Minibinder variants against a dioxygenase ferredoxin reductase component

The target is the dioxygenase ferredoxin reductase component from Pseudomonadota.

Target sequence: MTWHTLCGSDELPVGEMKSFIVDKHKIVLYHLSDGFFATQASCTHTFAPLARGKQLEDCKVQCPLHRARFDIRTGAVLDWANFPPGIQLLNVVRGEKALQTYKVSVKSGQVRVSVPEA

Starting binder sequence: DSLSISIKTVKKIADKNGGSSLRFKIARIFIYVAKYDYDFYKKYKDDDDDDEDILNDAKALVETAIKLINQ

Folding the sequences together gives this model.
């Protein structure tokens, strides 16, 4: 595990999210009311970029493609893929899978993430 | 673009035969989702380094629809 600096803590407003590439890991950084959190950048259903989705209710990220919803702090599946109509047939073979999360630290005004070494 | 042509072709066949059997109804659903995913890929392909995975998923859905039509 190696720490990498992503940005200044004032560079990402509360309620926003931004993607980063860190030592081959593509991640999304989220600024929630209680701090910063990070997950894998790709939806576990079909790899859609979560950073293009929506942050909801200070706790959820919704995938922009099939609208799967995940808890940002834990990576847990809250709602599986439910869009477009008919996606439910594909869900028979695409079971629920949580997002990978990463540790985030803020030190001296800098947001850092811990990722596995390549 | 060959995937767009394939989607249109399979959609026409599935729509024409959609009342005849369950496999055509299922094929219509798969091709509808494939088109939705492909349209998303086209809209954002220049902005995302993971776009190829979405494209490959759309291709797999089209292939599944083709198999259903040809049974």
């Amino acid at each position: 595990m190696t720490w990498h600096t992503l940005c200044g803590s004032d560079e990402l407003p509360v309620g926003e999210m931004k993607s980063f590439i860190v030592d081959k890991h593509k991640i999304v950084l989220y600024h929630l009311s209680d701090g910063f959190f990070a997950t894998q950048a790709s939806c576990t259903h079909t790899f859609a970029p979560l950073a293009r989705g929506k942050q909801l209710e200070d706790c959820k990220v919704q995938c922009p493609l099939h609208r799967a919803r995940f808890d940002i702090r834990t990576g847990a599946v809250l709602d599986w893929a439910n869009f477009p109509p008919g996606i439910q047939l594909l869900n028979v073979v695409r079971g629920e899978k949580a997002l990978q999360t990463y540790k985030v630290s803020v030190k001296s005004g800098q947001v850092r993430v811990s990722v596995p070494e390549a | 673009d060959s995937l767009s042509i394939s989607i249109k072709t399979v959609k026409k066949i599935a729509d024409k035969n959609g009342g005849s059997s369950l496999r055509f109804k299922i094929a219509r659903i798969f091709i509808y989702v494939a088109k939705y995913d492909y349209d998303f890929y086209k809209k954002y392909k220049d902005d995302d380094d993971d776009d190829e995975d979405i494209l490959n998923d759309a291709k797999a859905l089209v292939e599944t629809a083709i198999k259903l039509i040809n049974q």

All structures and binding outcomes described here are computed predictions rather than measurements.

The first trial makes the mutation F40A in the binder's second helix, where Phe40 rests against the target's Pro49, Pro64 and Leu65. The variant ranks worse than the start, which remains the working design. No reliable binding arrangement is predicted, but a methyl group probably cannot cover the nonpolar patch that the ring spans.

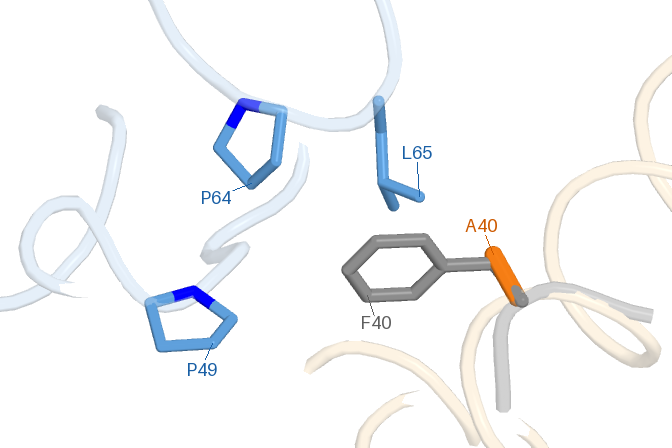
F40A beside target Pro49, Pro64 and Leu65, with the old side chain gray, the new one orange and target residues blue. These views use one predicted model apiece and draw its polar contacts as dashes; the discussion ignores those that don't recur across predictions.

The next trial pairs V33A with I54S. Val33, in the second helix, grazes target His66, Pro84, Ile87 and Leu90, while Ile54, in the third, lies against target Ala48. The pair is predicted to be severely damaging and is dropped. The modelled complex is too uncertain to interpret. Both mutations remove hydrophobic bulk, and either could be responsible.

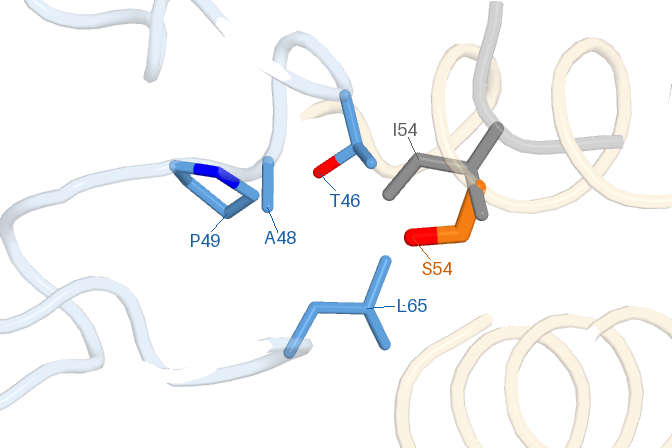
I54S with target Thr46, Ala48, Pro49 and Leu65.

D53G removes a third-helix side chain that leans on target Phe47. The variant ranks about level with the working design and is not adopted. Gly53 only brushes target Thr46 and Phe47. Elsewhere, binder Phe40 loses target Pro49, while binder Asp47 and Asp49 engage target Arg52, so small gains and losses may cancel.

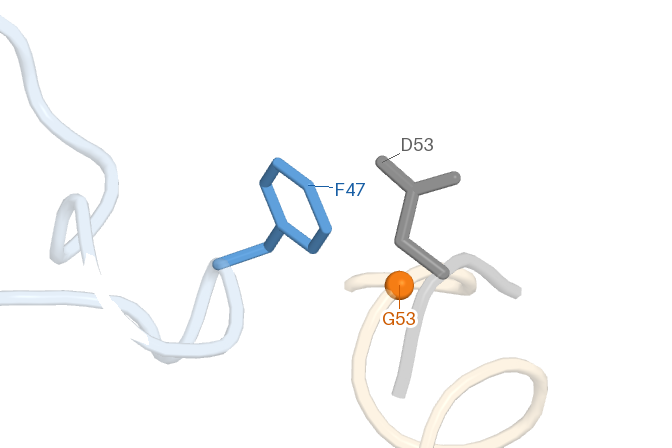
D53G beside target Phe47.

D48G and L61Y come together. Asp48, in the loop between the second and third helices, forms salt bridges with target Lys26 and Arg52, and Leu61, in the third helix, touches target Leu90. The pair is predicted to be tolerated, without advantage, and the working design stands. Tyr61 keeps the Leu90 contact. Gly48 has no lasting partner, but binder Asp49 now pairs with Arg52, suggesting that neighbouring carboxylates in this loop can substitute for one another.

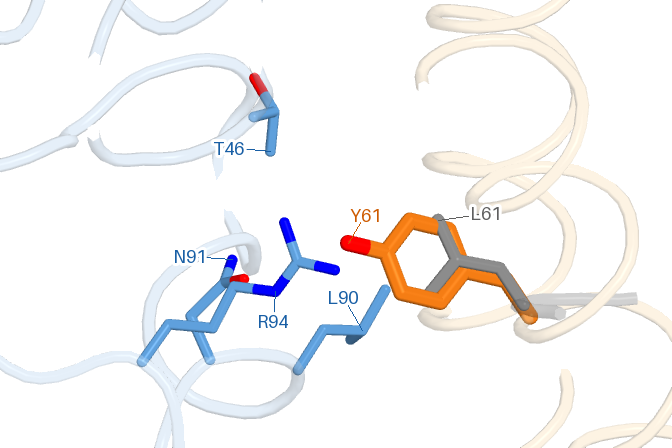
L61Y with target Thr46, Leu90, Asn91 and Arg94.

In the same loop, D51V replaces an aspartate that has no consistent contact with the target. The result is a large predicted gain, and this variant becomes the working design. Val51 settles against target Pro49, and binder Ile26, Asp50 and Asp57 gain contacts with target Leu89, Lys26 and Thr46, respectively. A small hydrophobic side chain suits a proline ring, and removing a charge from so acidic a loop may also help it settle.

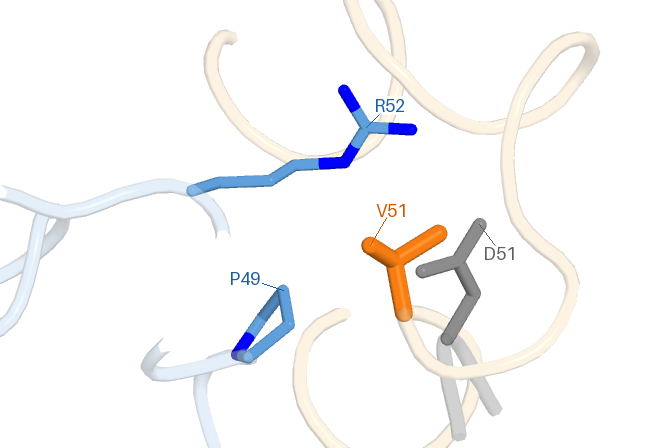
D51V near target Pro49 and Arg52.

Y44Q alters the second helix where Tyr44 lies against target Arg52. The variant underperforms in silico, so tyrosine stays. Gln44 still touches Arg52 and even hydrogen-bonds to it. A bond that must compete with water may be worth less than tyrosine's particular fit against the arginine.

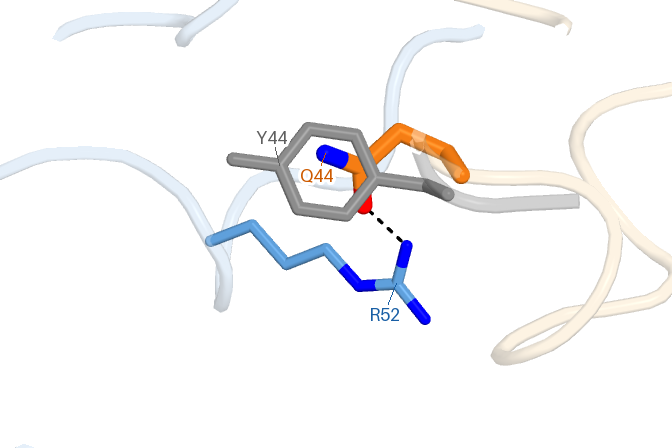
Y44Q beside target Arg52.

Y36F and D37L change adjacent residues of the second helix. Tyr36 hydrogen-bonds to the backbone of target Leu65 and nestles among Leu65, His66, Phe83 and Pro84. Asp37 touches the same leucine and hydrogen-bonds to target His66. This variant ranks far lower and is set aside. It has no dependable predicted placement on the target. Neither new side chain can make the original hydrogen bond, a plausible cause, although their effects cannot be separated.

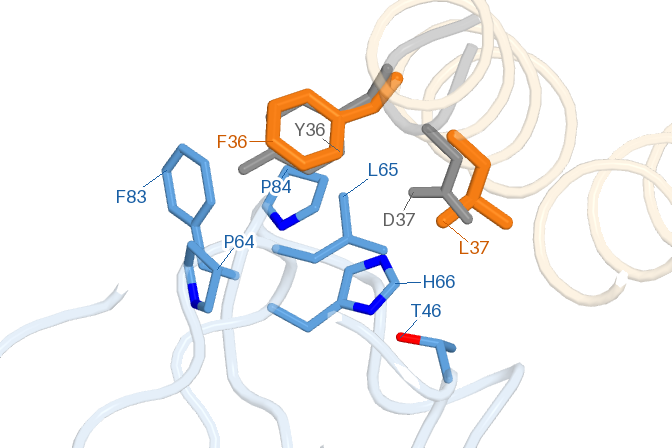
Y36F and D37L with target Leu65, His66, Phe83 and Pro84.

Another trial combines F30L and L61K. Phe30, in the second helix, contacts target Leu89 and Leu90, and binder Leu61 also meets Leu90. The ranking is essentially unchanged, as is the working design. Both new residues touch Leu90, joined by binder Val33, while binder Tyr32 loses target Pro85. Lys61 brings a positive charge near target Arg94, but the hydrocarbon portions of the new side chains may preserve enough packing to compensate.

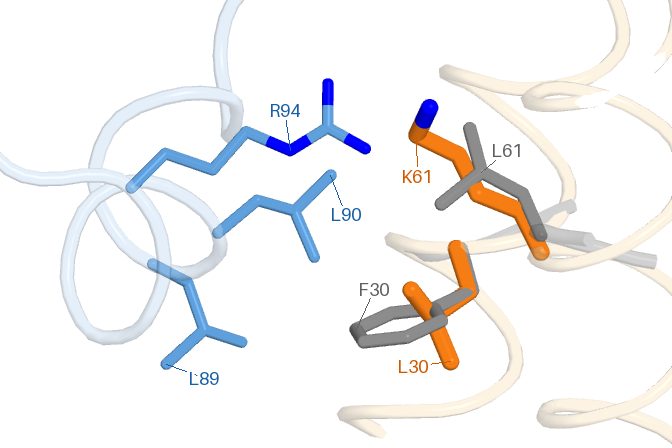
L61K and F30L with target Leu89, Leu90 and Arg94.

Y36L is tried with V51I. Tyr36 supplies the bond to the target's Leu65 backbone and the packing around it, and Val51 sits on target Pro49. The outcome is a large predicted loss, and neither mutation is kept. Leu36 retains target Leu65, Phe83 and Pro84 but gives up His66 and the hydrogen bond, while Ile51 makes no persistent contact. Other packing shifts too, with binder Phe30 leaving target Leu89 and Leu90. The missing hydroxyl would also fit the result with Y36F, though each trial includes a second mutation.

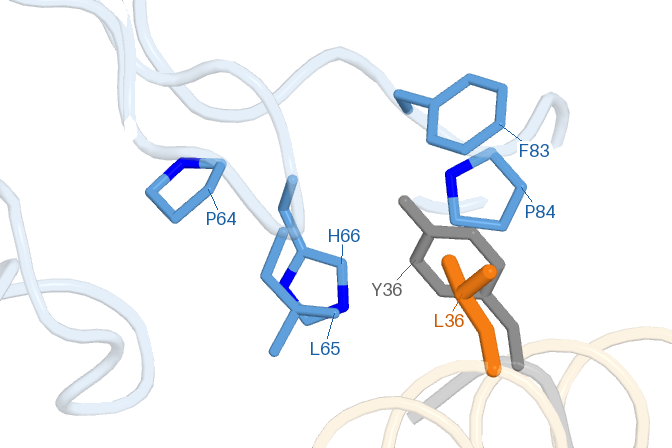
Y36L among target Pro64, Leu65, His66, Phe83 and Pro84.

F30L and D53G now appear together, replacing the ring that meets target Leu89 and Leu90 and the aspartate on target Phe47. The combination outperforms the working design in silico and takes its place. Leu30 touches Leu89, which binder Ile26 releases, and Gly53 only skims Phe47. These contacts do not explain the gain. Both mutations appeared earlier in neutral trials, so their value seems to depend on the surrounding sequence.

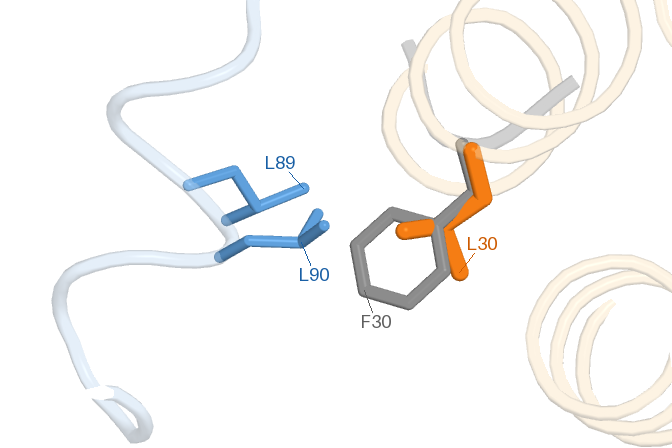
F30L beside target Leu89 and Leu90.

S6V is paired with L61Y. Ser6, in the first helix, has no regular target partner, whereas Leu61 rests on target Leu90. The variant ranks far worse and is discarded. Val6 stays out of the interface and Tyr61 still meets Leu90, but binder Tyr32 and Asp57 lose target Pro85 and Thr46, respectively. Since L61Y was tolerated earlier, valine may disturb the binder's own fold, or tyrosine may fit the current sequence less well.

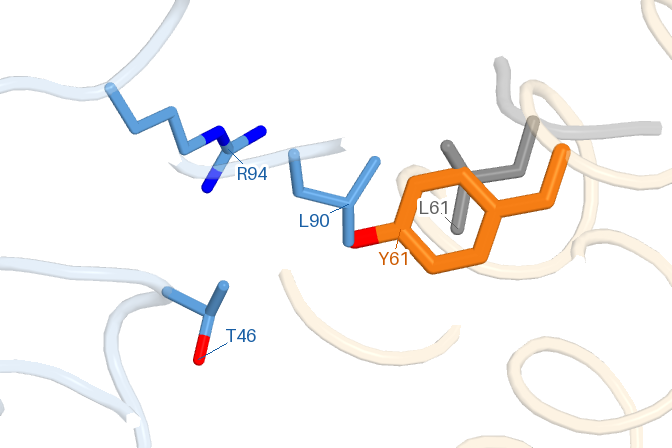
L61Y with target Thr46, Leu90 and Arg94.

K45N changes a loop lysine that makes no sustained contact with the target. The mutation is predicted to be damaging, and Lys45 is retained. Asn45 makes no such contact either, so the interface offers no explanation. An effect on the shape or charge balance of the acidic loop is possible.

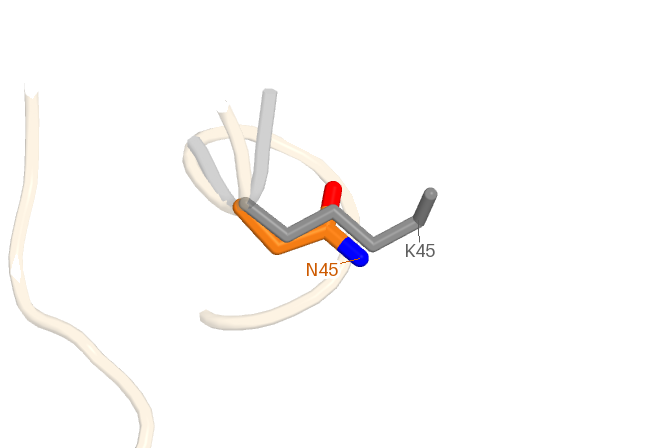
K45N, with no target residue near enough to be drawn.

D49W puts tryptophan at another loop position, where Asp49 currently has no stable target partner. The variant ranks lower and is not carried forward. Trp49 does reach the target, lying against Ser19, Ile21, Lys26 and Ala41. That added surface may fail to repay the cost of accommodating a bulky ring, or of losing a negative charge near the target's basic residues.

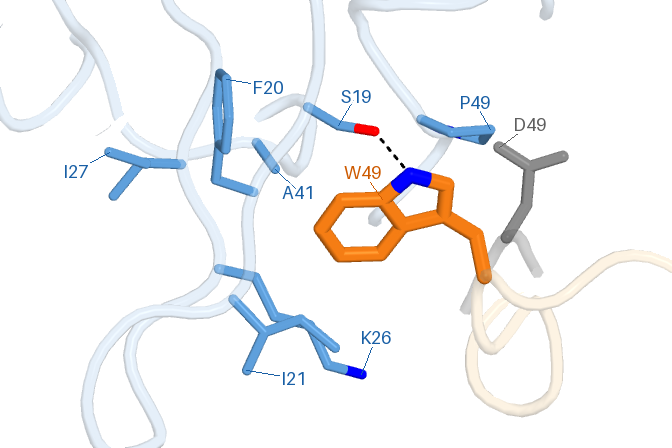
D49W with target Ser19, Ile21, Lys26 and Ala41.

F24Y accompanies D57M. Phe24, in the second helix, does not regularly touch the target, while Asp57, in the third, contacts target Thr46 and forms a salt bridge with Arg94. The pair is predicted to be advantageous, and both mutations enter the working design. Tyr24 remains outside the interface, and Met57 stretches across target Thr46, Leu90 and Arg94, although binder Tyr32 and Leu61 lose target Pro85 and Leu90, respectively. Methionine's flexible nonpolar chain plausibly outweighs the salt bridge, but a contribution from Tyr24 cannot be excluded.

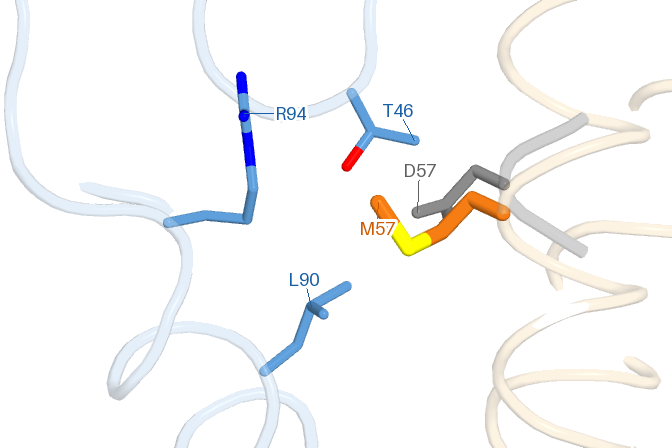
D57M with target Thr46, Leu90 and Arg94.

I29W and Y44W enlarge two residues of the second helix. Ile29 fits against target Gly86 and Leu89, and Tyr44 against target Arg52. A predicted loss follows, leaving the working design as it is. Trp29 keeps Gly86 but trades Leu89 for target Pro85, and Trp44 stays on Arg52. Binder Val33 also reaches Gly86, while binder Asp50 loses its salt bridge to target Lys26. One or both large rings may nudge the binder out of its preferred position.

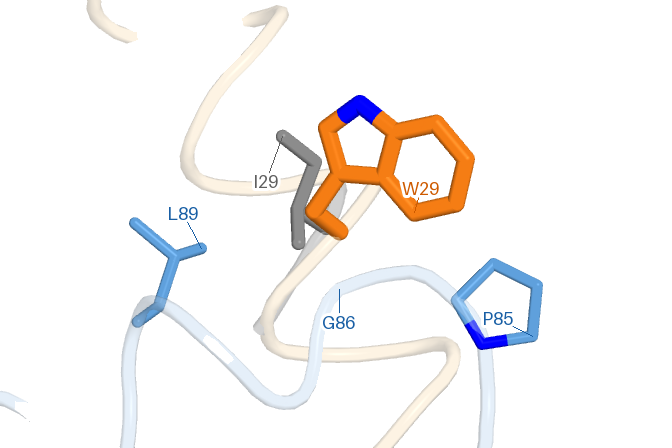
I29W beside target Pro85, Gly86 and Leu89.

R23L is combined with I54F. Arg23, in the second helix, lacks a consistent target contact, and Ile54 now touches target Ala48 and Leu65. The variant underperforms by a wide margin in silico and is not kept. Leu23 stays clear of the target, and Phe54 adds target Pro49 to the existing contacts. Binder Asp49 gains a salt bridge to target Lys26, but binder Met57 loses target Arg94. The ring may displace the third helix, or losing Arg23 may unsettle the binder itself.

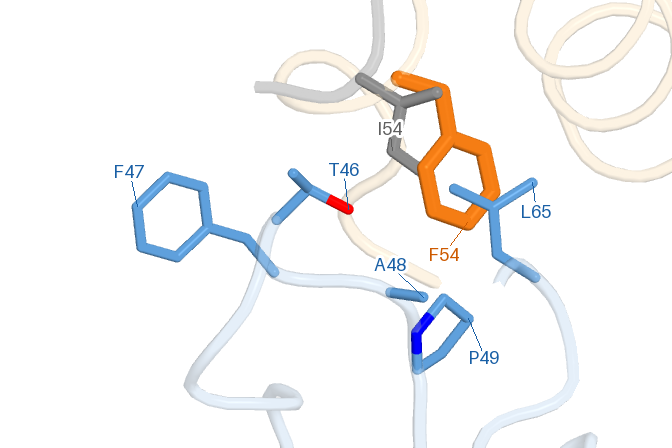
I54F with target Thr46, Phe47, Ala48, Pro49 and Leu65.

The best design overall carries F24Y, F30L, D51V, D53G and D57M, and it ranks far higher than the start.

Final binder sequence: DSLSISIKTVKKIADKNGGSSLRYKIARILIYVAKYDYDFYKKYKDDDDDVEGILNMAKALVETAIKLINQ

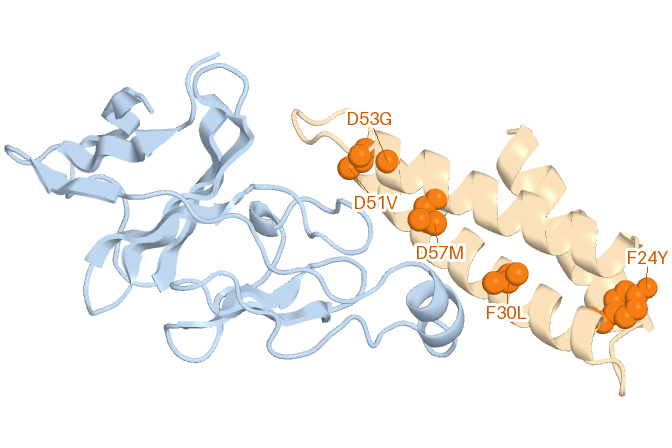
The whole final complex, with the target pale blue, the binder pale orange and side chains that differ from the start as orange spheres.

For this target, the predictions favor a binder whose second helix covers the proline- and leucine-rich surface. That means a large nonpolar side chain like Phe40 over target Pro49, Pro64 and Leu65, and hydrogen-bonding side chains like Tyr36 and Asp37 at the target's Leu65 backbone and His66. Aliphatic residues at binder positions 29 and 30 suit target Leu89, and tyrosine is preferred at 44, against target Arg52. Moderate hydrophobic bulk is favored at 33 and 54, and methionine at 57, though that evidence comes from paired mutations.

In the binder's loop, the predictions favor keeping carboxylates near target Lys26 and Arg52, supplied in the final design by Asp47, Asp49 and Asp50. Valine in place of aspartate at 51 is the clearest single gain, even though its contact with target Pro49 is not among those of the final model. The changes to avoid are shrinking Phe40, stripping the polar groups from positions 36 and 37, and introducing large rings at 29, 44, 49 or 54, since variants with those rings rank lower even when they make new contacts.